The starting design is an antibody Fv that sits against a mucin binding domain-containing protein from Lactobacillus helveticus.

Target: MAETSENPETETQEAVINFIDLDQNGKQLTSSGVLRGMPGESINDLYSSEIPLKVIKKAGYKVVFNNFDIPGVTQRFSNNKVMIQIFTIGLSKKDSTEGNN

Starting design: VH: EVQLVESGGDLVKPGGSLKLSCAASGFTISSYAMSWVRQTPDKRLEWVATISRSDGFTYYPDTVKGRFTISRDNAKNTLYLQMSSLKSEDTAMYYCTRQRPRGSEDGEELSYWGQGTSVTVSS VL: NIMMTQSPSSLAVSAGEKVTMNCKSSQSLGYDLIFGYFLAWYQQKPGQSPKLLIYWGSTRASGVPDRFTGSGSGTDFTLTISSVQTEDLAVYYCHQLGDYYILTFGGGTKLEIK

A model of the two together, with the target as the first chain:
Amino acid sequence: MAETSENPETETQEAVINFIDLDQNGKQLTSSGVLRGMPGESINDLYSSEIPLKVIKKAGYKVVFNNFDIPGVTQRFSNNKVMIQIFTIGLSKKDSTEGNN
Amino acid sequence: EVQLVESGGDLVKPGGSLKLSCAASGFTISSYAMSWVRQTPDKRLEWVATISRSDGFTYYPDTVKGRFTISRDNAKNTLYLQMSSLKSEDTAMYYCTRQRPRGSEDGEELSYWGQGTSVTVSS
Amino acid sequence: NIMMTQSPSSLAVSAGEKVTMNCKSSQSLGYDLIFGYFLAWYQQKPGQSPKLLIYWGSTRASGVPDRFTGSGSGTDFTLTISSVQTEDLAVYYCHQLGDYYILTFGGGTKLEIK
Repeated sequence: MAETSENPETETQEAVINFIDLDQNGKQLTSSGVLRGMPGESINDLYSSEIPLKVIKKAGYKVVFNNFDIPGVTQRFSNNKVMIQIFTIGLSKKDSTEGNN
Repeated sequence: EVQLVESGGDLVKPGGSLKLSCAASGFTISSYAMSWVRQTPDKRLEWVATISRSDGFTYYPDTVKGRFTISRDNAKNTLYLQMSSLKSEDTAMYYCTRQRPRGSEDGEELSYWGQGTSVTVSS
Repeated sequence: NIMMTQSPSSLAVSAGEKVTMNCKSSQSLGYDLIFGYFLAWYQQKPGQSPKLLIYWGSTRASGVPDRFTGSGSGTDFTLTISSVQTEDLAVYYCHQLGDYYILTFGGGTKLEIK
């Protein structure tokens, strides 16, 4: 079953993986840049967080949450959205118990 | 060792057809996005087709859309480019190349290129 | 699509000289605070296929000598060879990394050694 560019399902979609500093109200540390693919294609095939996370952790950050690298889950381009897909990895230098009020 | 070997280039007349092959070794072809890039006689590099890793989605520039078809045979670990309605401007050296995810641990392997196969479209 | 324009189209220098070649994109290329810009440089020696030299704007690929330096930002990028060697005779291409599936290359800069 071959897909062509004339089918709406074959139009490319956009995604970005965003790395945010939770200590600074979600200020962006870095991103994947815009990734493009057809609906249903694996985003994990286009981008790996491995090296970005290695560098960020060496700078003293810890991963608080990761909405991109979910065990057993392949992130895929949407087939029914007109907006860019955003996957967020939240990072902090603080202990997770700090700042509770 | 990763290797890509292109073959099937020939001298053809305008309007003709030709099928190029790219035999891959040292990796599983279905694990990567694969592309064809051509080099015209004036030494310009021009992208002509990509097949994605997941589900084999295909991409083409308008210059070849409808005339060229990229495909692969996973059992033979081989990438193909079926060309039809060939024009003189399709004259080029054709390379296959492997794409790699952005941000991967070994960023030094952004692509591998074969040695190329020559296509000449002439009366 | 993103257009890539290289200059000069050719140049000739003596061995040991410094050379600079430029690449301009039609749109600002993506930037990663960790890696750098989504731009690569390729070297193609006579009779050979292209070989990756620089990726993410400034990172040298494995085995690439220190004399090769990539720099630049936004839409303007530079490849510099600090002391040209005779084996550096090649055509150099820039390539944007902003789209994985739709590839765009500059027109190339031919380097000749006097």

Numbering runs sequentially along each chain, and residues without a heavy or light label belong to the target. CDR-H2 covers the loop residues M38, E41 and D45, while CDR-H3 follows L46 to I51. CDR-L1 lies between the strand at T30 and the helix at P52, and CDR-L3 reaches R36, E41 and L46. Every structure and binding outcome here is a computational prediction, not a measurement.

## Mutant 1

Heavy F57N replaces a ring lying against M38 and E41, and heavy G103L replaces a glycine whose backbone hydrogen-bonds to that of I51. Predicted engagement with the target fades sharply, and no reliable pose emerges. Asparagine may cover M38 poorly, or leucine may crowd the backbone pairing.

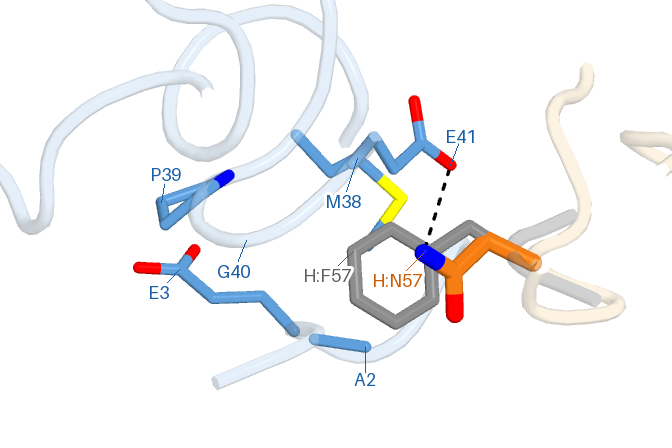
Heavy F57N near M38 and E41, with the old side chain gray, the new one orange and target residues blue. Dashes in these pictures mark polar contacts in a single prediction; some don't hold up in repeat predictions, and the text doesn't count them.

## Mutant 2

Heavy Y59M removes a tyrosine that hydrogen-bonds to E41 and the M38 backbone. Heavy E105Y removes a glutamate paired with K54 but close to the like-charged E50. The model estimates greatly diminished binding and cannot place the antibody with confidence. Losing the hydroxyl, the salt bridge or both could be responsible.

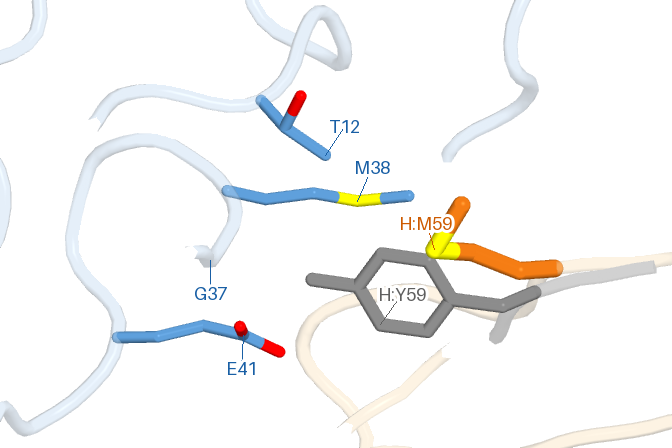
Heavy Y59M laid onto the earlier pose, near M38 and E41.

## Mutant 3

Heavy F57V, R102N and G103A alter the ring over M38, an arginine lying along L35 and Y47, and the glycine beside I51. The set is predicted to be very harmful, leaving the pose uncertain. Asparagine is probably too short to reproduce the arginine's hydrogen bond to the S32 backbone, though either companion substitution could also matter.

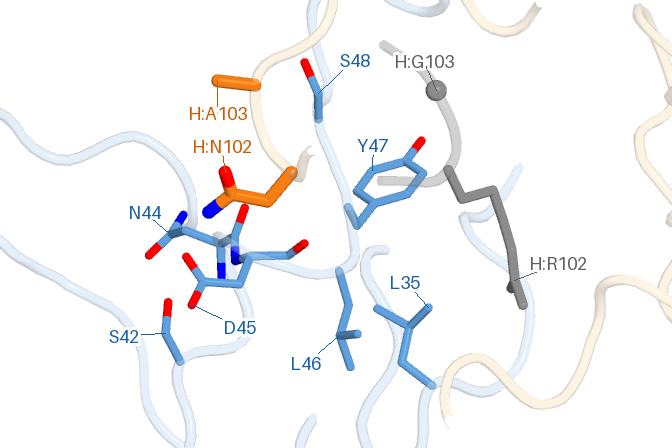
Heavy R102N and G103A laid onto the earlier pose, near L35, L46, Y47 and S48.

## Mutant 4

Heavy R53K exchanges a CDR-H2 arginine that rests against D45 and forms a salt bridge with it. Predicted binding improves, making this the running best. Lysine keeps the contact without the salt bridge, so charge pairing does not explain the gain. Its slimmer tip may simply fit better.

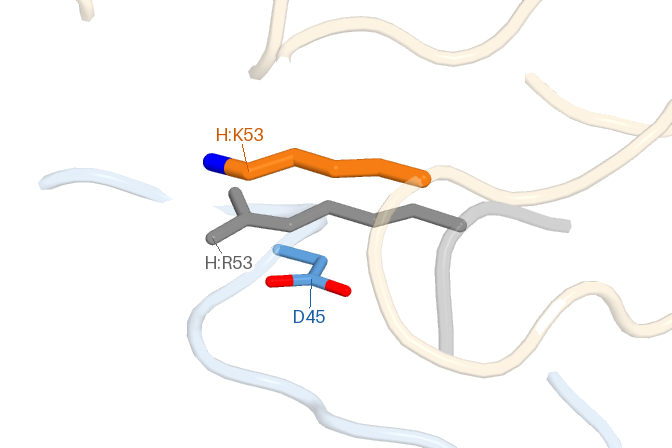
Heavy R53K beside D45.

## Mutant 5

Heavy Y59K and light Y101T remove tyrosines that both hydrogen-bond to E41, while heavy S104D replaces a serine grazing S48 and I51. Engagement likely fades. Heavy K59 forms a salt bridge with E41 but gives up M38, and light T101 trades E41 and L46 for R36. Heavy D104 lands near E50, where repulsion may add to those losses.

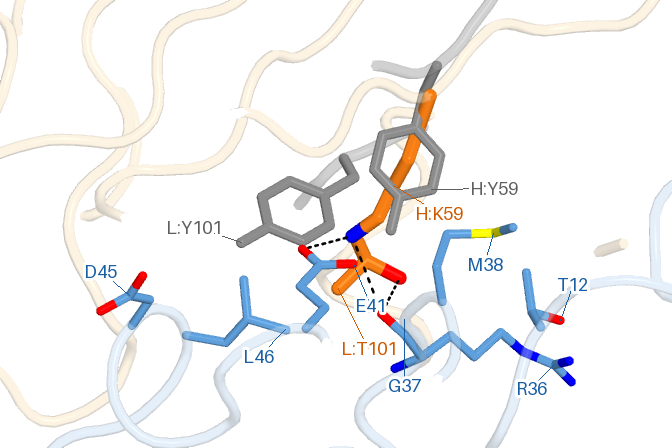
Heavy Y59K and light Y101T near R36, M38, E41 and L46.

## Mutant 6

Heavy P101I replaces a proline against L46 and Y47, light D32T an aspartate hydrogen-bonded to T30, and light G98Y a glycine just reaching V34. The model estimates stronger binding, and all three are carried forward.

In a shifted pose, heavy I101 adds contact with D45, light Y98 rests on V34, and light T32 only skims the target. Better nonpolar packing may outweigh the lost T30 hydrogen bond, but no substitution can be credited alone.

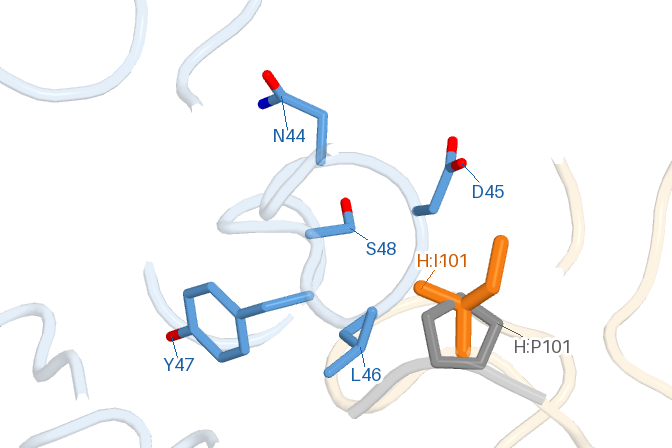
Heavy P101I beside D45, L46 and Y47.

## Mutant 7

Heavy G56Q changes a residue with no lasting contact, light T32Q one skimming T30, and light I34H one nestled against T30, P52 and V55. Together they are predicted to be very harmful.

The antibody moves. Heavy Q56 bonds to the E3 backbone, but light Q32 is disengaged and light H34 only brushes T30. Heavy S54 and D55 lose their bonds to D45 and R76, respectively. Histidine probably suits the nonpolar helix face less well than isoleucine.

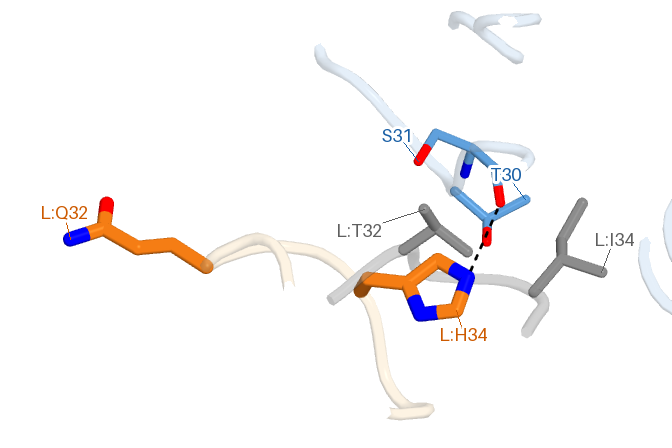
Light I34H and T32Q near T30 and S31, with the old binder laid onto the new pose.

## Mutant 8

Heavy K53R, F57Y and S104A change the lysine on D45, the ring over M38, G40 and E41, and the serine grazing S48, E50 and I51. Modelled binding deteriorates sharply.

The pose shifts, and heavy R53 hydrogen-bonds to the D45 backbone. Heavy Y57 loses G40, heavy A104 remains peripheral, and light F35 leaves Y47. The contacts do not single out a cause.

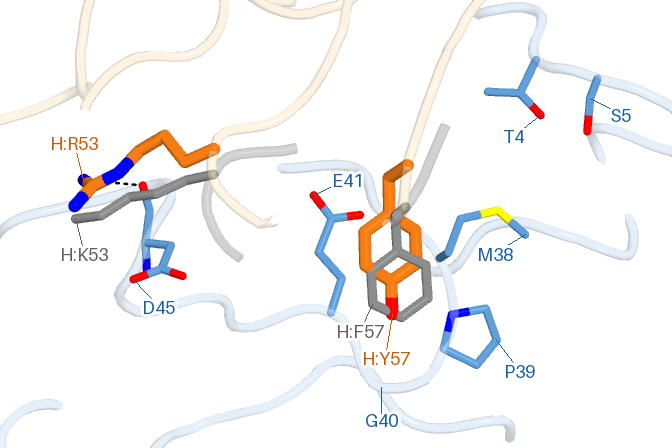
Heavy F57Y and K53R near M38, G40, E41 and D45.

## Mutant 9

Heavy K53R now comes alone, replacing the lysine against D45. Engagement likely fades a great deal. The D45 salt bridge returns, but the pose shifts, separating heavy E105 from K54 and light I34 from P52. A local gain apparently costs fit elsewhere. Lysine is thus favored over arginine in two backgrounds, and this reversion could by itself account for mutant 8.

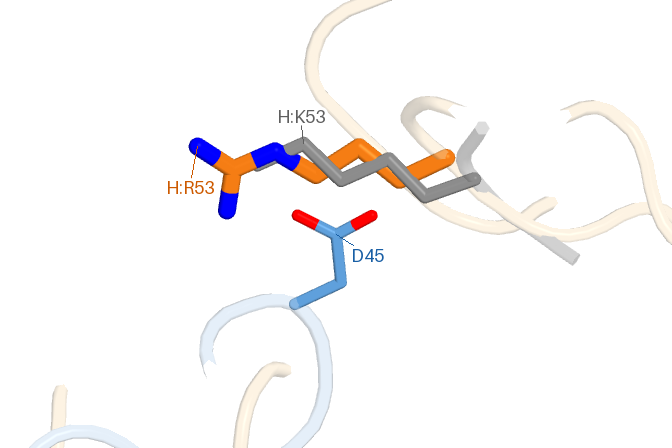
Heavy K53R next to D45.

## Mutant 10

Heavy F57L replaces the ring over M38, heavy E105K reverses the charge between E50 and K54, and light T32S trims a residue skimming T30. The model estimates much weaker binding and finds no dependable pose. Lysine could complement E50 but repel K54, and leucine lacks the ring's flat face; either might contribute.

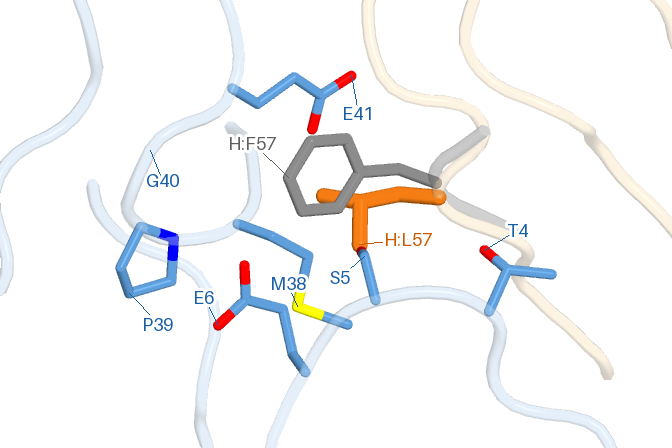
Heavy F57L laid onto the earlier pose, near M38, G40 and E41.

## Mutant 11

Heavy T58A shortens a threonine that only brushes M38. The substitution is predicted to be very harmful. Alanine grazes E6 in a shifted pose, where heavy S54 no longer bonds to D45 and light I34 leaves T30. Threonine's own contact is too slight to explain this, so it may instead support the shape of CDR-H2.

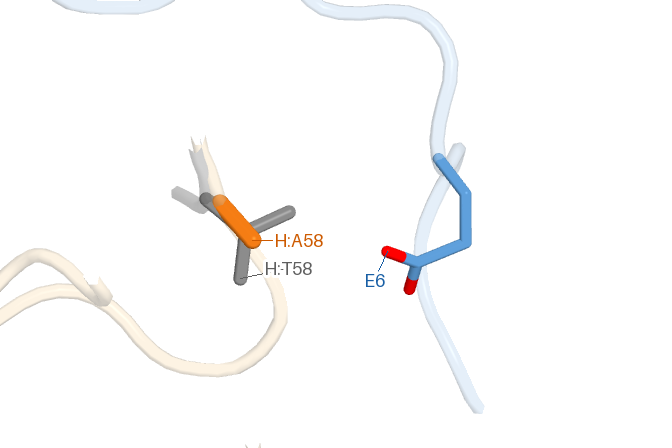
Heavy T58A near E6, with the old binder laid onto the new pose.

## Mutant 12

Light Y100I and Y101H replace CDR-L3 tyrosines that both touch L46, the second also hydrogen-bonding to E41. Predicted binding improves, and the pair joins the running best.

Both new residues keep L46. Light H101 retains the E41 bond and adds one to the R36 backbone, while heavy Y59 gains contact with P8. The compact histidine ring may bridge these partners better, although isoleucine's share is unknown.

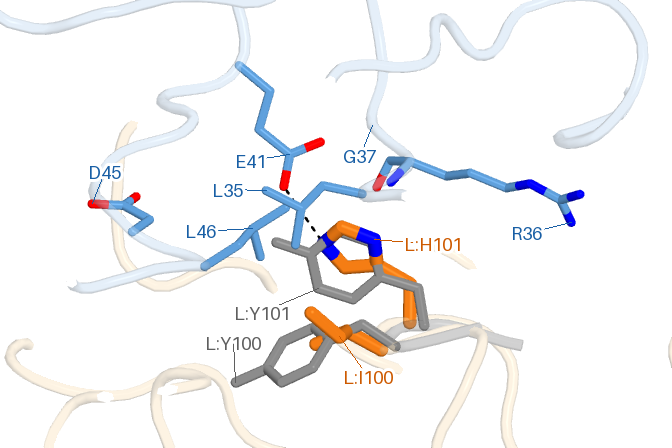
Light Y101H and Y100I near R36, E41 and L46.

## Mutant 13

Heavy T58W enlarges a residue grazing S5 and M38, and light T32A shrinks one skimming T30 through G33. Engagement likely weakens.

Heavy W58 settles against E6 and N7, with a backbone hydrogen bond to N7, while light A32 loses touch. Heavy Y59, heavy K65 and light N1 let go of P8, E6 and E9, respectively. Tryptophan seems to displace existing contacts as it makes its own.

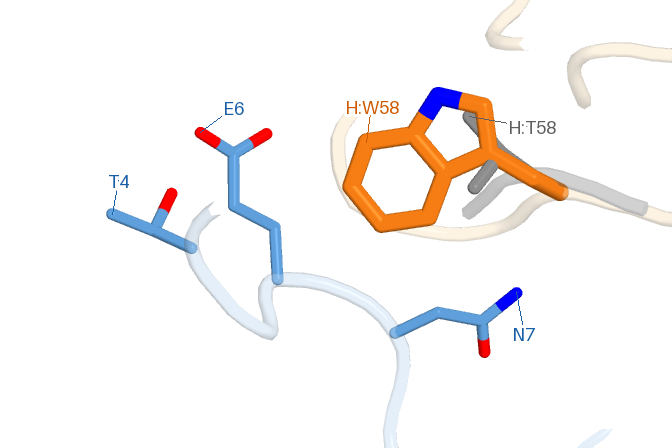
Heavy T58W beside E6 and N7.

## Mutant 14

Heavy F57Q and S104N put amides in place of the ring over M38 and the serine near E50 and I51. The model estimates a large loss of binding, with no trustworthy pose. Losing the phenylalanine is a plausible cause, though asparagine's effect cannot be separated from it.

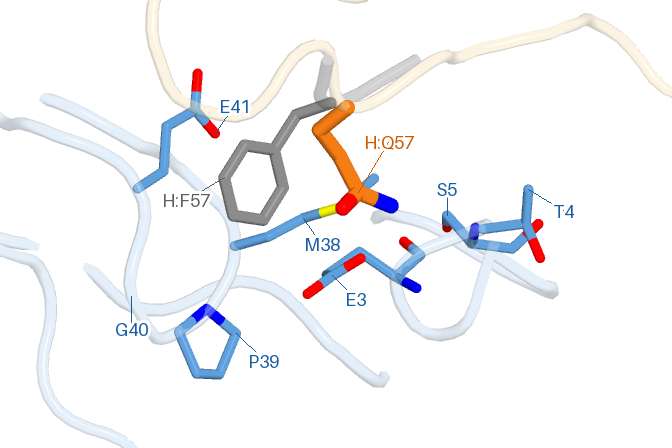
Heavy F57Q laid onto the earlier pose, near M38, G40 and E41.

## Mutant 15

Heavy G107S changes a glycine with no stable contact, and light F35E replaces a ring resting on P52. The pair is predicted to be harmful. Neither new residue holds the target, and light F38 loses G33. A carboxylate is probably a poor partner for proline's nonpolar ring.

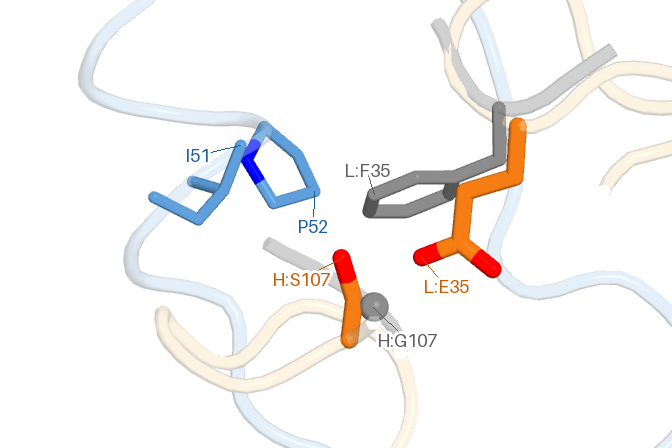
Light F35E and heavy G107S, with I51 and P52.

## Mutant 16

Heavy S54T, G56S and F57W alter the serine bonded to D45, a glycine clear of the target, and the ring over M38, G40 and E41. Modelled binding deteriorates sharply.

Heavy T54 and S56 now bond to E41, and heavy W57 reaches P8, T12 and M38. The pose has moved, pulling heavy Y59 off M38 and heavy D55 off R76. The added bulk may push CDR-H2 out of register.

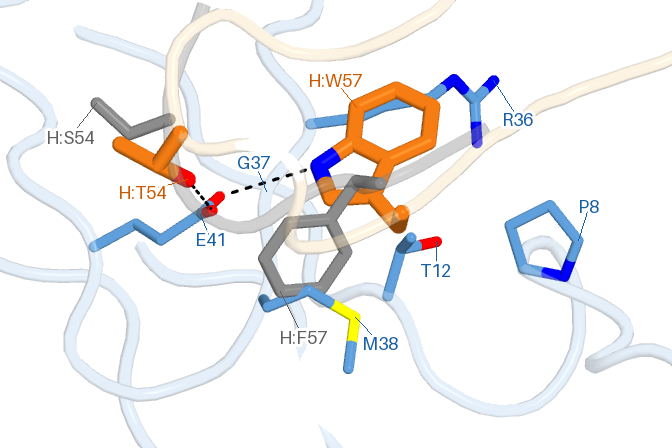
Heavy F57W and S54T near P8, T12, M38 and E41, with the old binder laid onto the new pose.

## What this target wants

The best design is mutant 12, carrying heavy R53K and P101I with light D32T, G98Y, Y100I and Y101H. Its modelled interface is confident, and its predicted binding is far better than the starting design's.

Final design: VH: EVQLVESGGDLVKPGGSLKLSCAASGFTISSYAMSWVRQTPDKRLEWVATISKSDGFTYYPDTVKGRFTISRDNAKNTLYLQMSSLKSEDTAMYYCTRQRIRGSEDGEELSYWGQGTSVTVSS VL: NIMMTQSPSSLAVSAGEKVTMNCKSSQSLGYTLIFGYFLAWYQQKPGQSPKLLIYWGSTRASGVPDRFTGSGSGTDFTLTISSVQTEDLAVYYCHQLYDIHILTFGGGTKLEIK

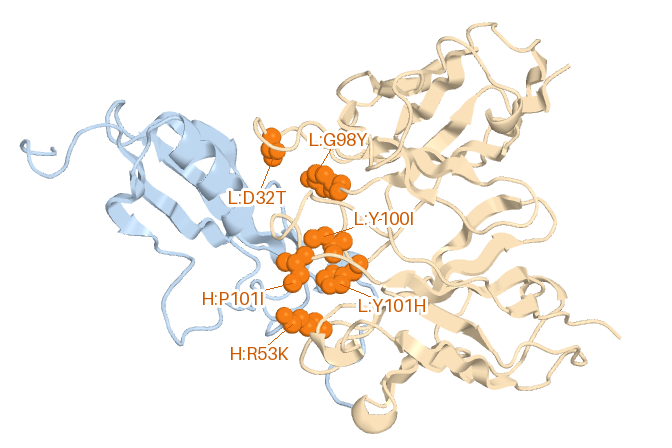
The whole final complex, with the target pale blue, the binder pale orange and side chains that differ from the start as orange spheres.

In CDR-H2, the predictions favor lysine at heavy 53 against D45 and threonine at heavy 58, the only positions tested alone. They also favor keeping heavy S54 and D55 as polar partners for D45 and R76, and heavy F57 and Y59 as rings over M38 and E41. Every mutant replacing heavy F57 fares far worse, though each carries other substitutions.

In CDR-H3, the favored design has nonpolar heavy I101 against Y47, long heavy R102 reaching the S32 and V34 backbone, and small heavy G103 pairing with I51. The light chain supplies hydrophobic I34 and F35 at the P52 helix, acidic D99 at R36, aliphatic I100 at L46, and H101 to hydrogen-bond with R36 and E41.

The predictions argue against polar residues on the P52 patch, added negative charge near E50, and side chains at heavy 103. They also discourage adding a salt bridge or hydrogen bond at the cost of the established pose.